Target, cytochrome c from Tautonia (possibly one domain of it): MRRSIPAATLATLALAMPLAARPRSGDDPPPIKQIMETLNKGPDSLTAAIGRNLDKSDPDWVALGEQCREYEANVEQLGRNVPPRGEPASWSRLTTAYLGNARALSAAVKAQDRQAALAAHGKIEQACARCHVNHKP
Starting design, a 67-residue minibinder: SRLERLLKKLEENEDLMDNFYSFAYKYFKRTGKKEKFKNAVEEYDNEKEFLEFFYEELEPHIDEFLQ

The predicted pose of the binder on its target:
């Protein structure tokens, strides 16, 4: 009568996701490496895309707004990570300042103020080295 | 030494240190040496050693920074 199999097959699909393989909680920030790749690595990074858009004689302010929102969100998540090395107070100060610069960029873009946006974007680029020297493995 | 006095001033003032990093970045970008700066950032994991690496090249321009 009961061949023991079809319901086990459906449960096999559920078994493809055991608790031991479960992804991290949604409350954990993404890993620092993933965040930095999205923000700053290569020509497809948000920093590069924002910079190219701001360099246009007529910036695409709608696209900039979306890029800056994503940028700011990723910078906020960066600060939620534990630094891989260095002093926690330094990490807290530097990531807080980075978020402040990202928010200044977002505000400038919302105001369509190209000069303020260029200044904030430049400040972001100028600040990378200190965080990397002190905290990047 | 003059370098040691500069480093002490920078270490005592977080904003001054941030401004010095900004000054160095702008200098190496302006002089076409962005790659040298980027490579040093990746090579050094000690702030004093990083600043010492660039000091000789930056030293003639330090007065511009201090103004």

Every structure here, and every verdict on whether a mutation helps, hurts or does nothing, is computed, not measured. Any residue numbered above 67 belongs to the target.

The site is formed by target helices carrying Arg93, Glu125, Gln126, Ala129, Arg130, His132, Val133 and Asn134, plus loop residues Arg85, Lys136 and Pro137. It mixes positive charge with small greasy patches. In the starting model, binder helix 2 supplies Glu14 and Asp18, which form salt bridges with Arg93 and Arg130, while Tyr21 and Tyr25 lie along the target helix. Helix 3 places Phe37 and Val41 near Ala129. Helix 4 adds Glu47, which pairs with Arg130 and Asn134, and Phe50, which rests against Val133.

## Trial 1: S22H and F50K

Problem: How does the starting design respond to S22H on helix 2 together with F50K on helix 4?

Solution: Predicted binding is strongly reduced, so the starting design stays the best. Ser22 had hydrogen-bonded to Gln126 and Phe50 had covered Val133; the variant has no reliable docked model. A likely factor is that lysine puts a charge where a greasy ring met valine, though the trial cannot separate the two mutations.

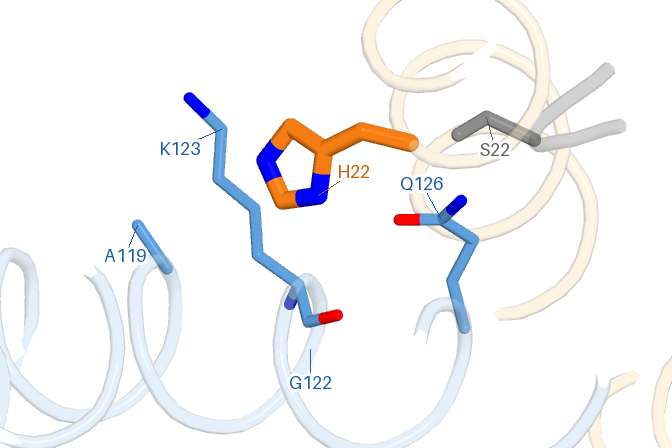
S22H, with the old side chain gray, the new one orange and target residues, including Lys123 and Gln126, blue. Only one of the repeated predictions is pictured each time, with dashes for its possible hydrogen bonds; only those that persist from model to model count as bonds in the text.

## Trial 2: E14Q, S22G, F37M and D45E

Problem: What do E14Q and S22G on helix 2, F37M on helix 3 and D45E in a loop do together?

Solution: The calculation favors this set, and all four mutations carry forward. Gln14 swaps salt bridges for a hydrogen bond to Arg130, Gly22 gives up the one to Gln126, and Met37 loses Ala129. Glu45 holds Arg85 only weakly. Elsewhere, Glu47 gains contact with Asn134 and Phe50 with Ala129. The contacts alone do not explain the improvement.

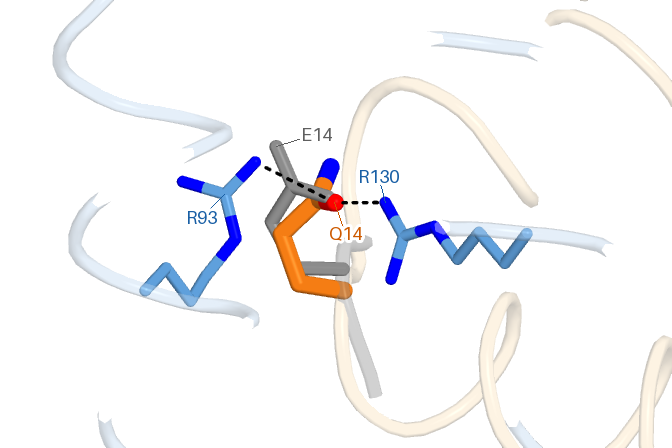
E14Q beside target residues Arg93 and Arg130.

## Trial 3: M17Y, Y21E, K26Q and N46S

Problem: Can the best design so far take M17Y, Y21E and K26Q on helix 2, plus N46S in the loop?

Solution: Predicted affinity is far lower, and the previous design stands. Met17 and Tyr21 had both covered Arg130, with Tyr21 also touching Ala129. The model no longer docks the binder dependably, so no new contacts can be read. Replacing Tyr21's ring with a smaller charged group may contribute, but four mutations arrive together.

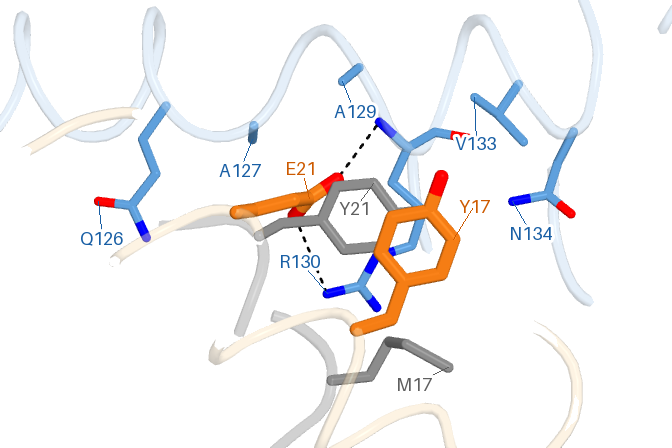
M17Y and Y21E near Ala129, Arg130 and Val133 of the target.

## Trial 4: Q14E and E45K

Problem: What follows from Q14E on helix 2 and E45K in the loop?

Solution: The pair is predicted to improve binding, and both mutations are kept. Glu14 regains its salt bridges with Arg93 and Arg130. Lys45 lies uncomfortably close to the like-charged Arg85, yet its side chain hydrogen-bonds to the backbone of Lys136 and Pro137, which Glu45 did not reach. Those added polar contacts probably outweigh the repulsion.

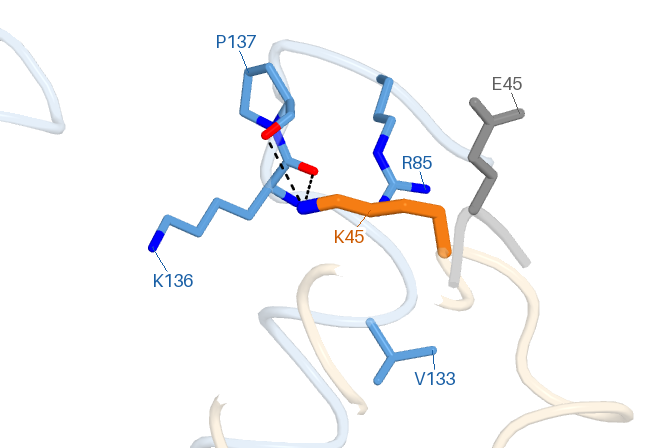
E45K among Arg85, Val133, Lys136 and Pro137 of the target.

## Trial 5: E14Q, K45V and E47N

Problem: How does the design fare with E14Q on helix 2, K45V in the loop and E47N at helix 4?

Solution: Binding is predicted to be badly impaired, and the best design so far is unchanged. The mutated residues had provided salt bridges from Glu14 and Glu47 to Arg130, and Lys45's hydrogen bonds to the target backbone. The variant yields no trustworthy complex. Losing so much charge at once is a plausible cause; which loss matters most is unknown.

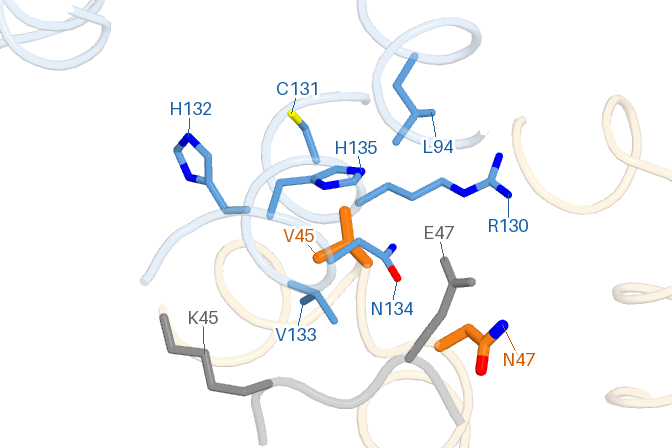
K45V and E47N, laid onto the earlier design's pose, near Arg130, Val133 and Asn134 of the target.

## Trial 6: K26D and K33R

Problem: Do K26D on helix 2 and K33R on helix 3 matter?

Solution: Predicted binding is essentially unchanged, and the mutations are not carried forward. Asp26 gains a hydrogen bond to Gln126, where Lys26 made only slight contact. Residue 33 has no lasting contact with the target in either form. One extra polar contact at this edge seems to count for little.

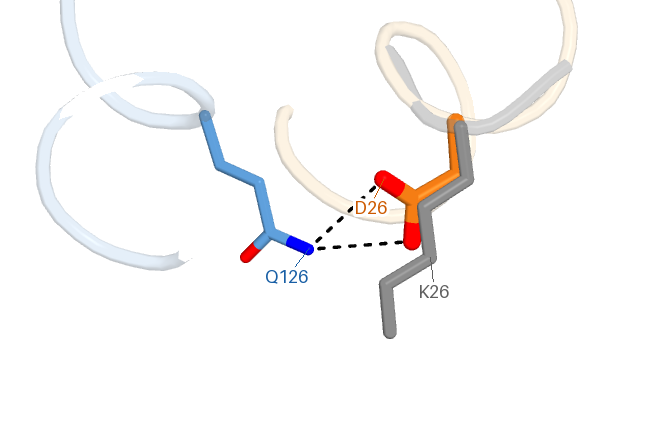
K26D beside Gln126 of the target.

## Trial 7: E14D, M17K, Y21Q and E47F

Problem: What happens with E14D, M17K and Y21Q on helix 2 and E47F on helix 4?

Solution: The calculation strongly disfavors the combination, so the best design so far remains. All four original residues touch Arg130, two of them through salt bridges. No dependable pose emerges to show what replaces them. Lysine at 17 would bring positive charge toward a positive arginine, and phenylalanine at 47 cannot form a salt bridge; either may hurt.

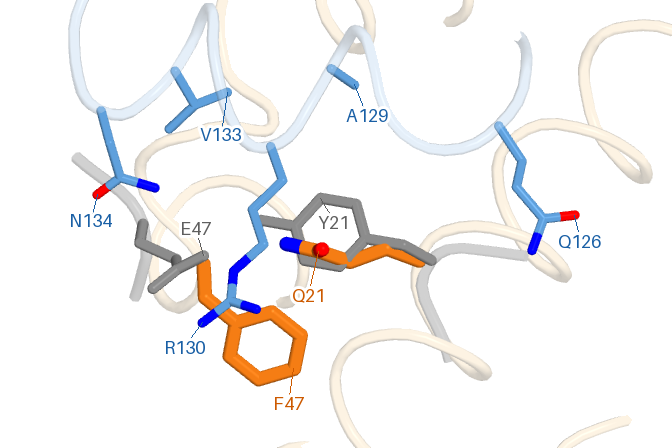
Y21Q and E47F, laid onto the earlier design's pose, near Ala129, Arg130 and Asn134 of the target.

## Trial 8: Y25H, M37F and N46D

Problem: How do Y25H on helix 2, M37F on helix 3 and N46D in the loop score together?

Solution: Predicted affinity is lower, and none of the three is kept. His25 still lies against Glu125 and Gln126, and Phe37 recovers contact with Ala129. However, Val41 loses Val133 and Phe50 loses Ala129. That lost greasy contact may explain the drop, although Lys45 gains a backbone hydrogen bond to Arg85.

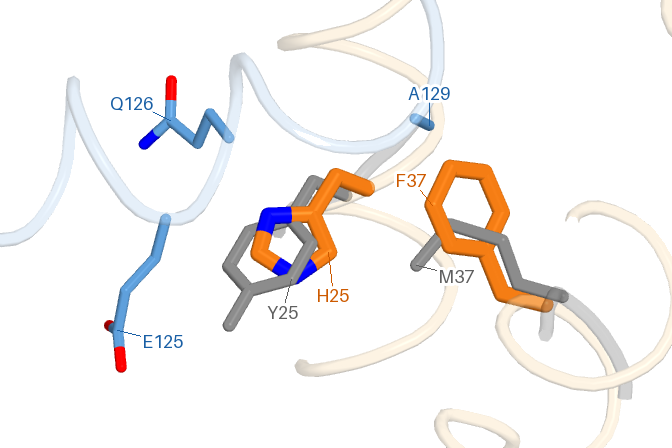
Y25H and M37F near Glu125, Gln126 and Ala129 of the target.

## Trial 9: G22E, Y25M, E42G and E47P

Problem: Are G22E and Y25M on helix 2, E42G on helix 3 and E47P on helix 4 compatible with the site?

Solution: Binding is predicted to be much weaker, and the earlier design holds its place. Glu42 had bridged to Lys136 and Glu47 to Arg130; neither glycine nor proline can replace those charges. The calculation offers no docked arrangement worth trusting, so the individual effects stay hidden.

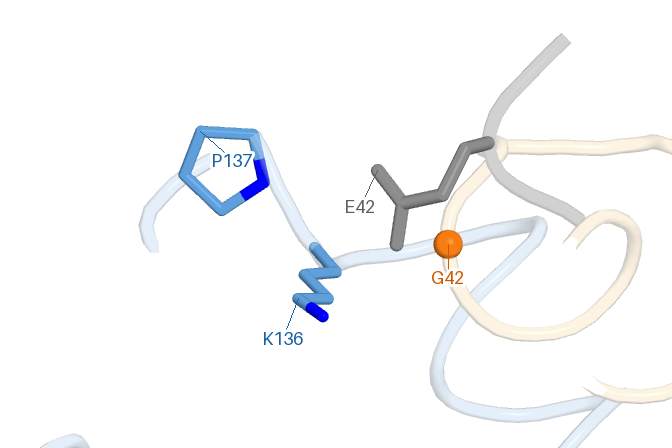
E42G, laid onto the earlier design's pose, near Lys136 and Pro137 of the target.

## Trial 10: E14D, N46R and F50R

Problem: What do E14D on helix 2, N46R in the loop and F50R on helix 4 do to the complex?

Solution: They are predicted to impair binding severely, and the best design so far carries on. The binder docks differently, and none of the three new residues keeps lasting contact with the target. Phe50 had rested on Ala129 and Val133. Two added arginines are an awkward match for a site already rich in positive charge, which may be why the old pose is lost.

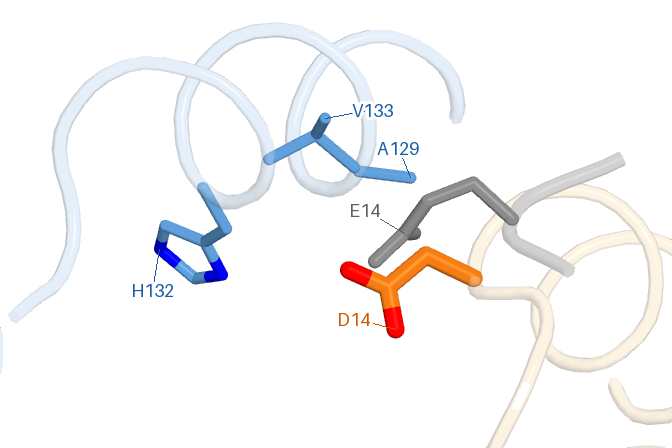
E14D, with the old binder laid onto the new pose, near Ala129, His132 and Val133 of the target.

## Trial 11: M17L, D18N and F50L

Problem: What changes with M17L and D18N on helix 2 and F50L on helix 4?

Solution: Predicted binding is improved, and all three mutations are carried forward. Leu17 still covers Arg130, Asn18 trades a salt bridge for a hydrogen bond to it, and Leu50 keeps Val133 while losing Ala129. Lys45 loses a hydrogen bond to Lys136 but gains a backbone one to Arg85, and no longer crowds that residue's charge. Less repulsion there may help, but the contacts do not settle it.

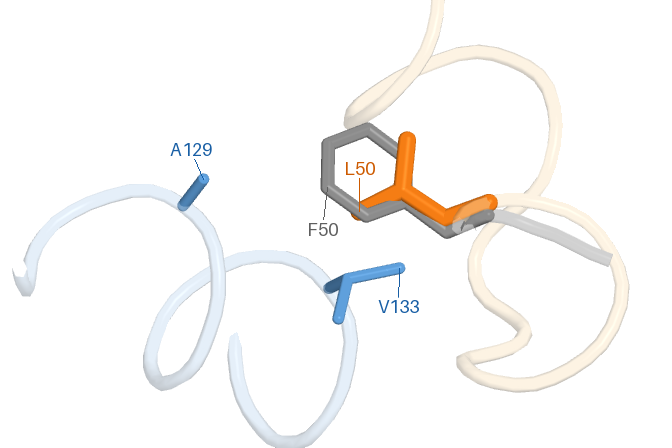
F50L near Ala129 and Val133 of the target.

## Trial 12: V41F and E47Y

Problem: Is there room for V41F on helix 3 and E47Y on helix 4?

Solution: The pair is strongly disfavored by the calculation, and the best design so far stays. Val41 had nestled among Ala129, His132 and Val133, while Glu47 had paired with Arg130 and Asn134. With the mutations, the docking is too uncertain to interpret. Extra bulk at 41 and lost charge at 47 are both reasonable suspects.

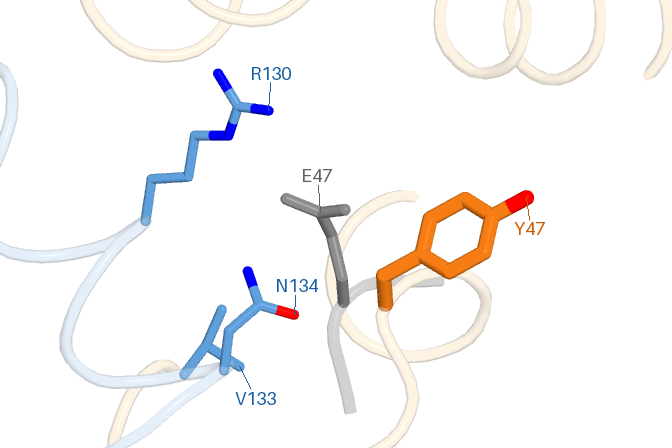
E47Y, laid onto the earlier design's pose, near Arg130, Val133 and Asn134 of the target.

## Trial 13: L17F, K26L and L50I

Problem: How well are L17F and K26L on helix 2 and L50I on helix 4 tolerated?

Solution: Poorly: predicted affinity is far lower, and the design before them is retained. Phe17 still covers Arg130 and Ile50 still meets Val133, but the binder shifts. Asn18 loses its hydrogen bond to Arg130, and Tyr25 loses Glu125 and Gln126. A new salt bridge from Asp15 to Lys123 apparently does not compensate. The larger ring at 17 may drive the shift.

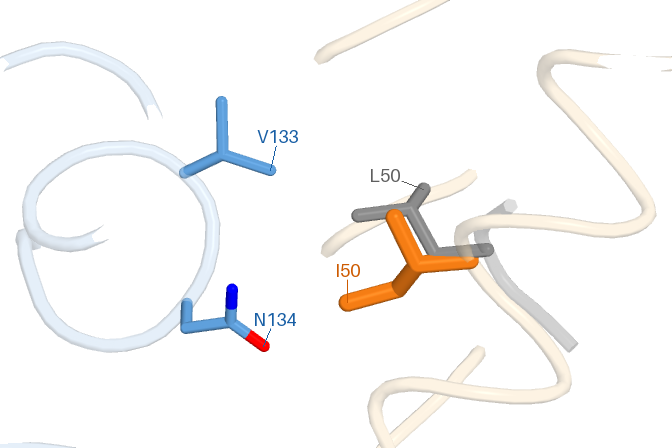
L50I, with the old binder laid onto the new pose, near Val133 and Asn134 of the target.

## Trial 14: N18W, Y21W and E42W

Problem: What do three tryptophans bring, with N18W and Y21W on helix 2 and E42W on helix 3?

Solution: Predicted binding is reduced, and no tryptophan is kept. They do add contact: Trp18 reaches Leu94 and Ala127, Trp21 adds Val133, and Trp42 lies against Pro137. The price is Asn18's hydrogen bond to Arg130 and Glu42's salt bridge with Lys136. Greasy surface seems a poor exchange for those polar links.

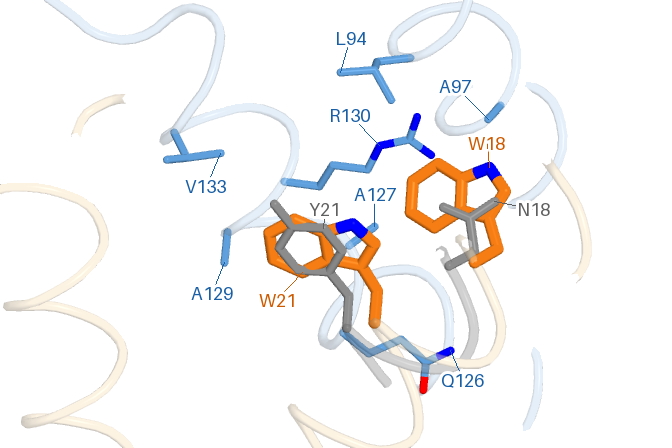
N18W and Y21W near Leu94, Ala127, Arg130 and Val133 of the target.

## Trial 15: G22T, Y25P and K26R

Problem: Can helix 2 accept G22T, Y25P and K26R?

Solution: Binding is predicted to fall sharply, leaving the best design so far as it was. Arg26 gains a hydrogen bond to Gln126, but Pro25 loses Glu125 and nearly all of Gln126, and Tyr21 comes away from Ala129. Proline fits badly within a helix, so it is a likely contributor.

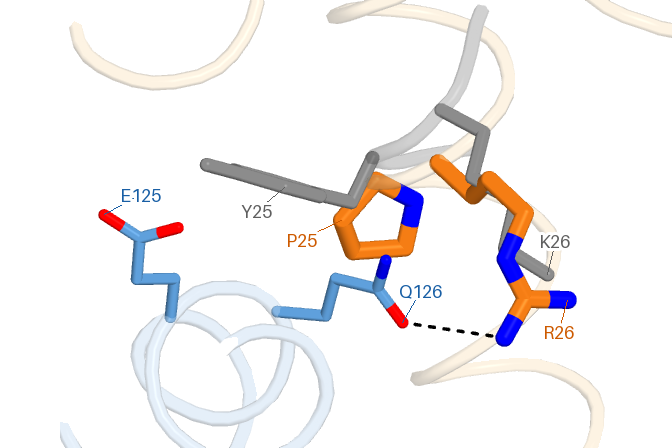
Y25P and K26R near Glu125 and Gln126 of the target.

## Trial 16: E14D and L17M

Problem: Do the close substitutions E14D and L17M on helix 2 make a difference?

Solution: Hardly any: predicted affinity is about the same, and the mutations are not adopted. Asp14 keeps the salt bridge with Arg130, and Met17 covers the same arginine as Leu17. Like charge and like greasiness appear interchangeable here.

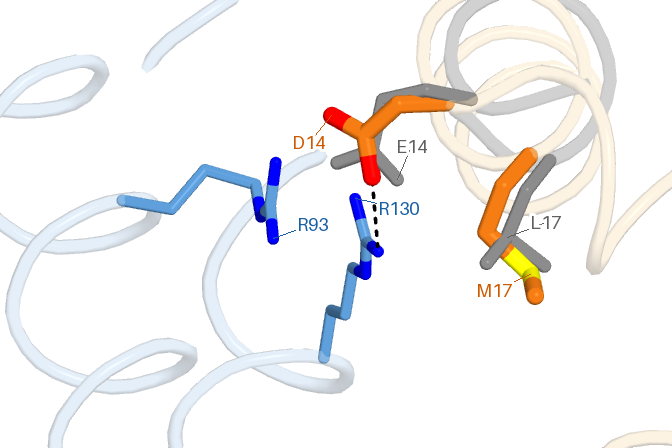
E14D and L17M near Arg93 and Arg130 of the target.

## Trial 17: G22D, K26H, E47W and L50I

Problem: What is the effect of G22D and K26H on helix 2 with E47W and L50I on helix 4?

Solution: The set is predicted to impair binding greatly, and the best design so far is kept. Glu47 had held Arg130 and Asn134, and Leu50 had covered Val133. No convincing pose survives. Tryptophan's bulk and lack of charge at 47 could be responsible, but the trial does not isolate it.

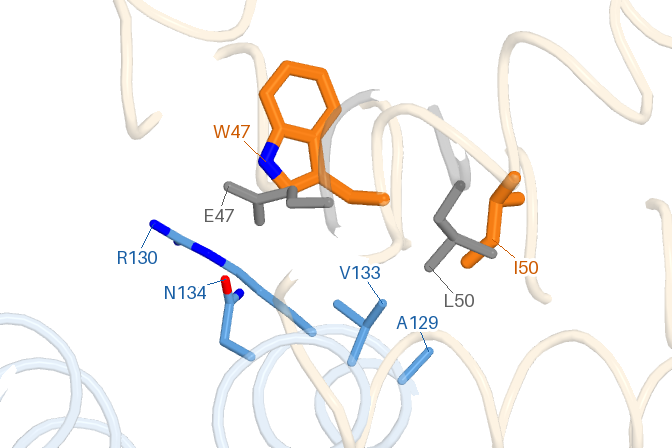
E47W and L50I, laid onto the earlier design's pose, near Arg130, Val133 and Asn134 of the target.

## Trial 18: E14Q and L17M

Problem: Does helix 2 need a charge at 14, given E14Q alongside L17M?

Solution: Apparently not much, since predicted binding is unchanged within the calculation's resolution; the existing design stays. Gln14 replaces the salt bridge with a hydrogen bond to Arg130 and also touches Arg93, while Met17 still covers Arg130. A polar partner may suffice at 14 while other acids remain nearby.

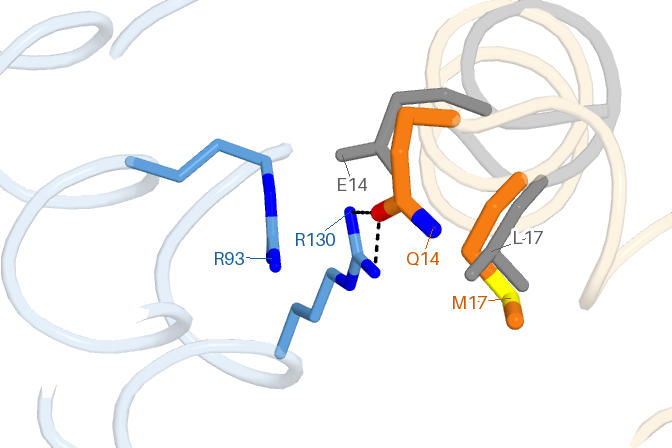
E14Q and L17M near Arg93 and Arg130 of the target.

## Trial 19: L17Q, Y25S and K45D

Problem: What results from L17Q and Y25S on helix 2 and K45D in the loop?

Solution: Predicted affinity is much lower, and none of the mutations is kept. Gln17 still touches Arg130, but Ser25 loses Glu125, Asp45 loses Pro137 and its backbone hydrogen bond to Arg85, and Glu47 slips from Asn134. Serine's small size probably leaves part of Tyr25's surface uncovered.

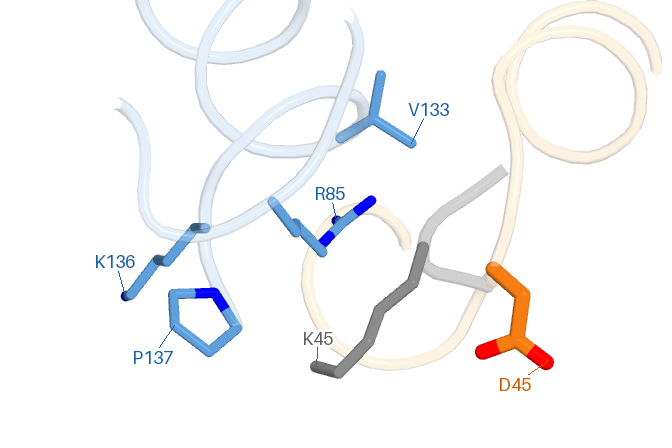
K45D near Arg85, Val133, Lys136 and Pro137 of the target.

## What this target wants

The overall best is the design from trial 11, predicted to bind far better than the start. It carries M17L, D18N, S22G, F37M, D45K and F50L: SRLERLLKKLEENEDLLNNFYGFAYKYFKRTGKKEKMKNAVEEYKNEKELLEFFYEELEPHIDEFLQ

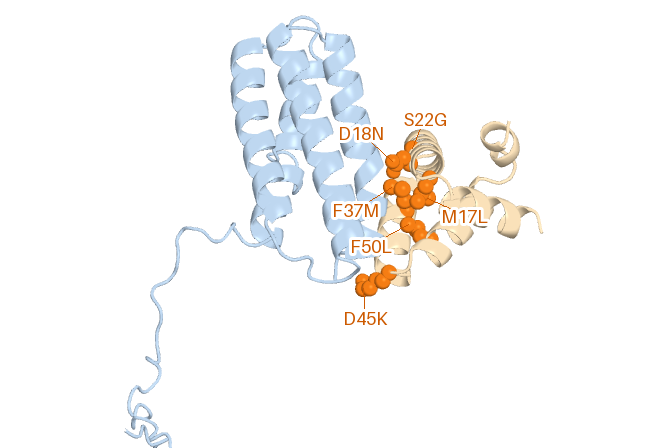
The whole final complex, target pale blue and binder pale orange, with the side chains that differ from the start as orange spheres.

The predictions favor a binder that answers Arg130 with several polar or acidic groups. Glu47 looks most worth keeping, as every trial replacing it fares far worse, though always alongside other mutations. Position 14 is more forgiving: glutamate, aspartate and glutamine can all serve. Asn18 adds a hydrogen bond, and Glu42 pairs with Lys136.

Around these, the site favors modest greasy side chains: leucine or methionine at 17, valine at 41, and leucine or phenylalanine at 50. Tyrosine is the best choice seen at 21 and 25. Glycine suits 22, and lysine suits 45, where it reaches the Arg85 and Pro137 edge. Position 26 matters less, at least for aspartate.

The predictions advise against positive charge at 17 or 50, proline at 25 or 47, and tryptophan in place of polar partners. Most of these warnings come from grouped mutations, so they are leads to test singly, not settled rules.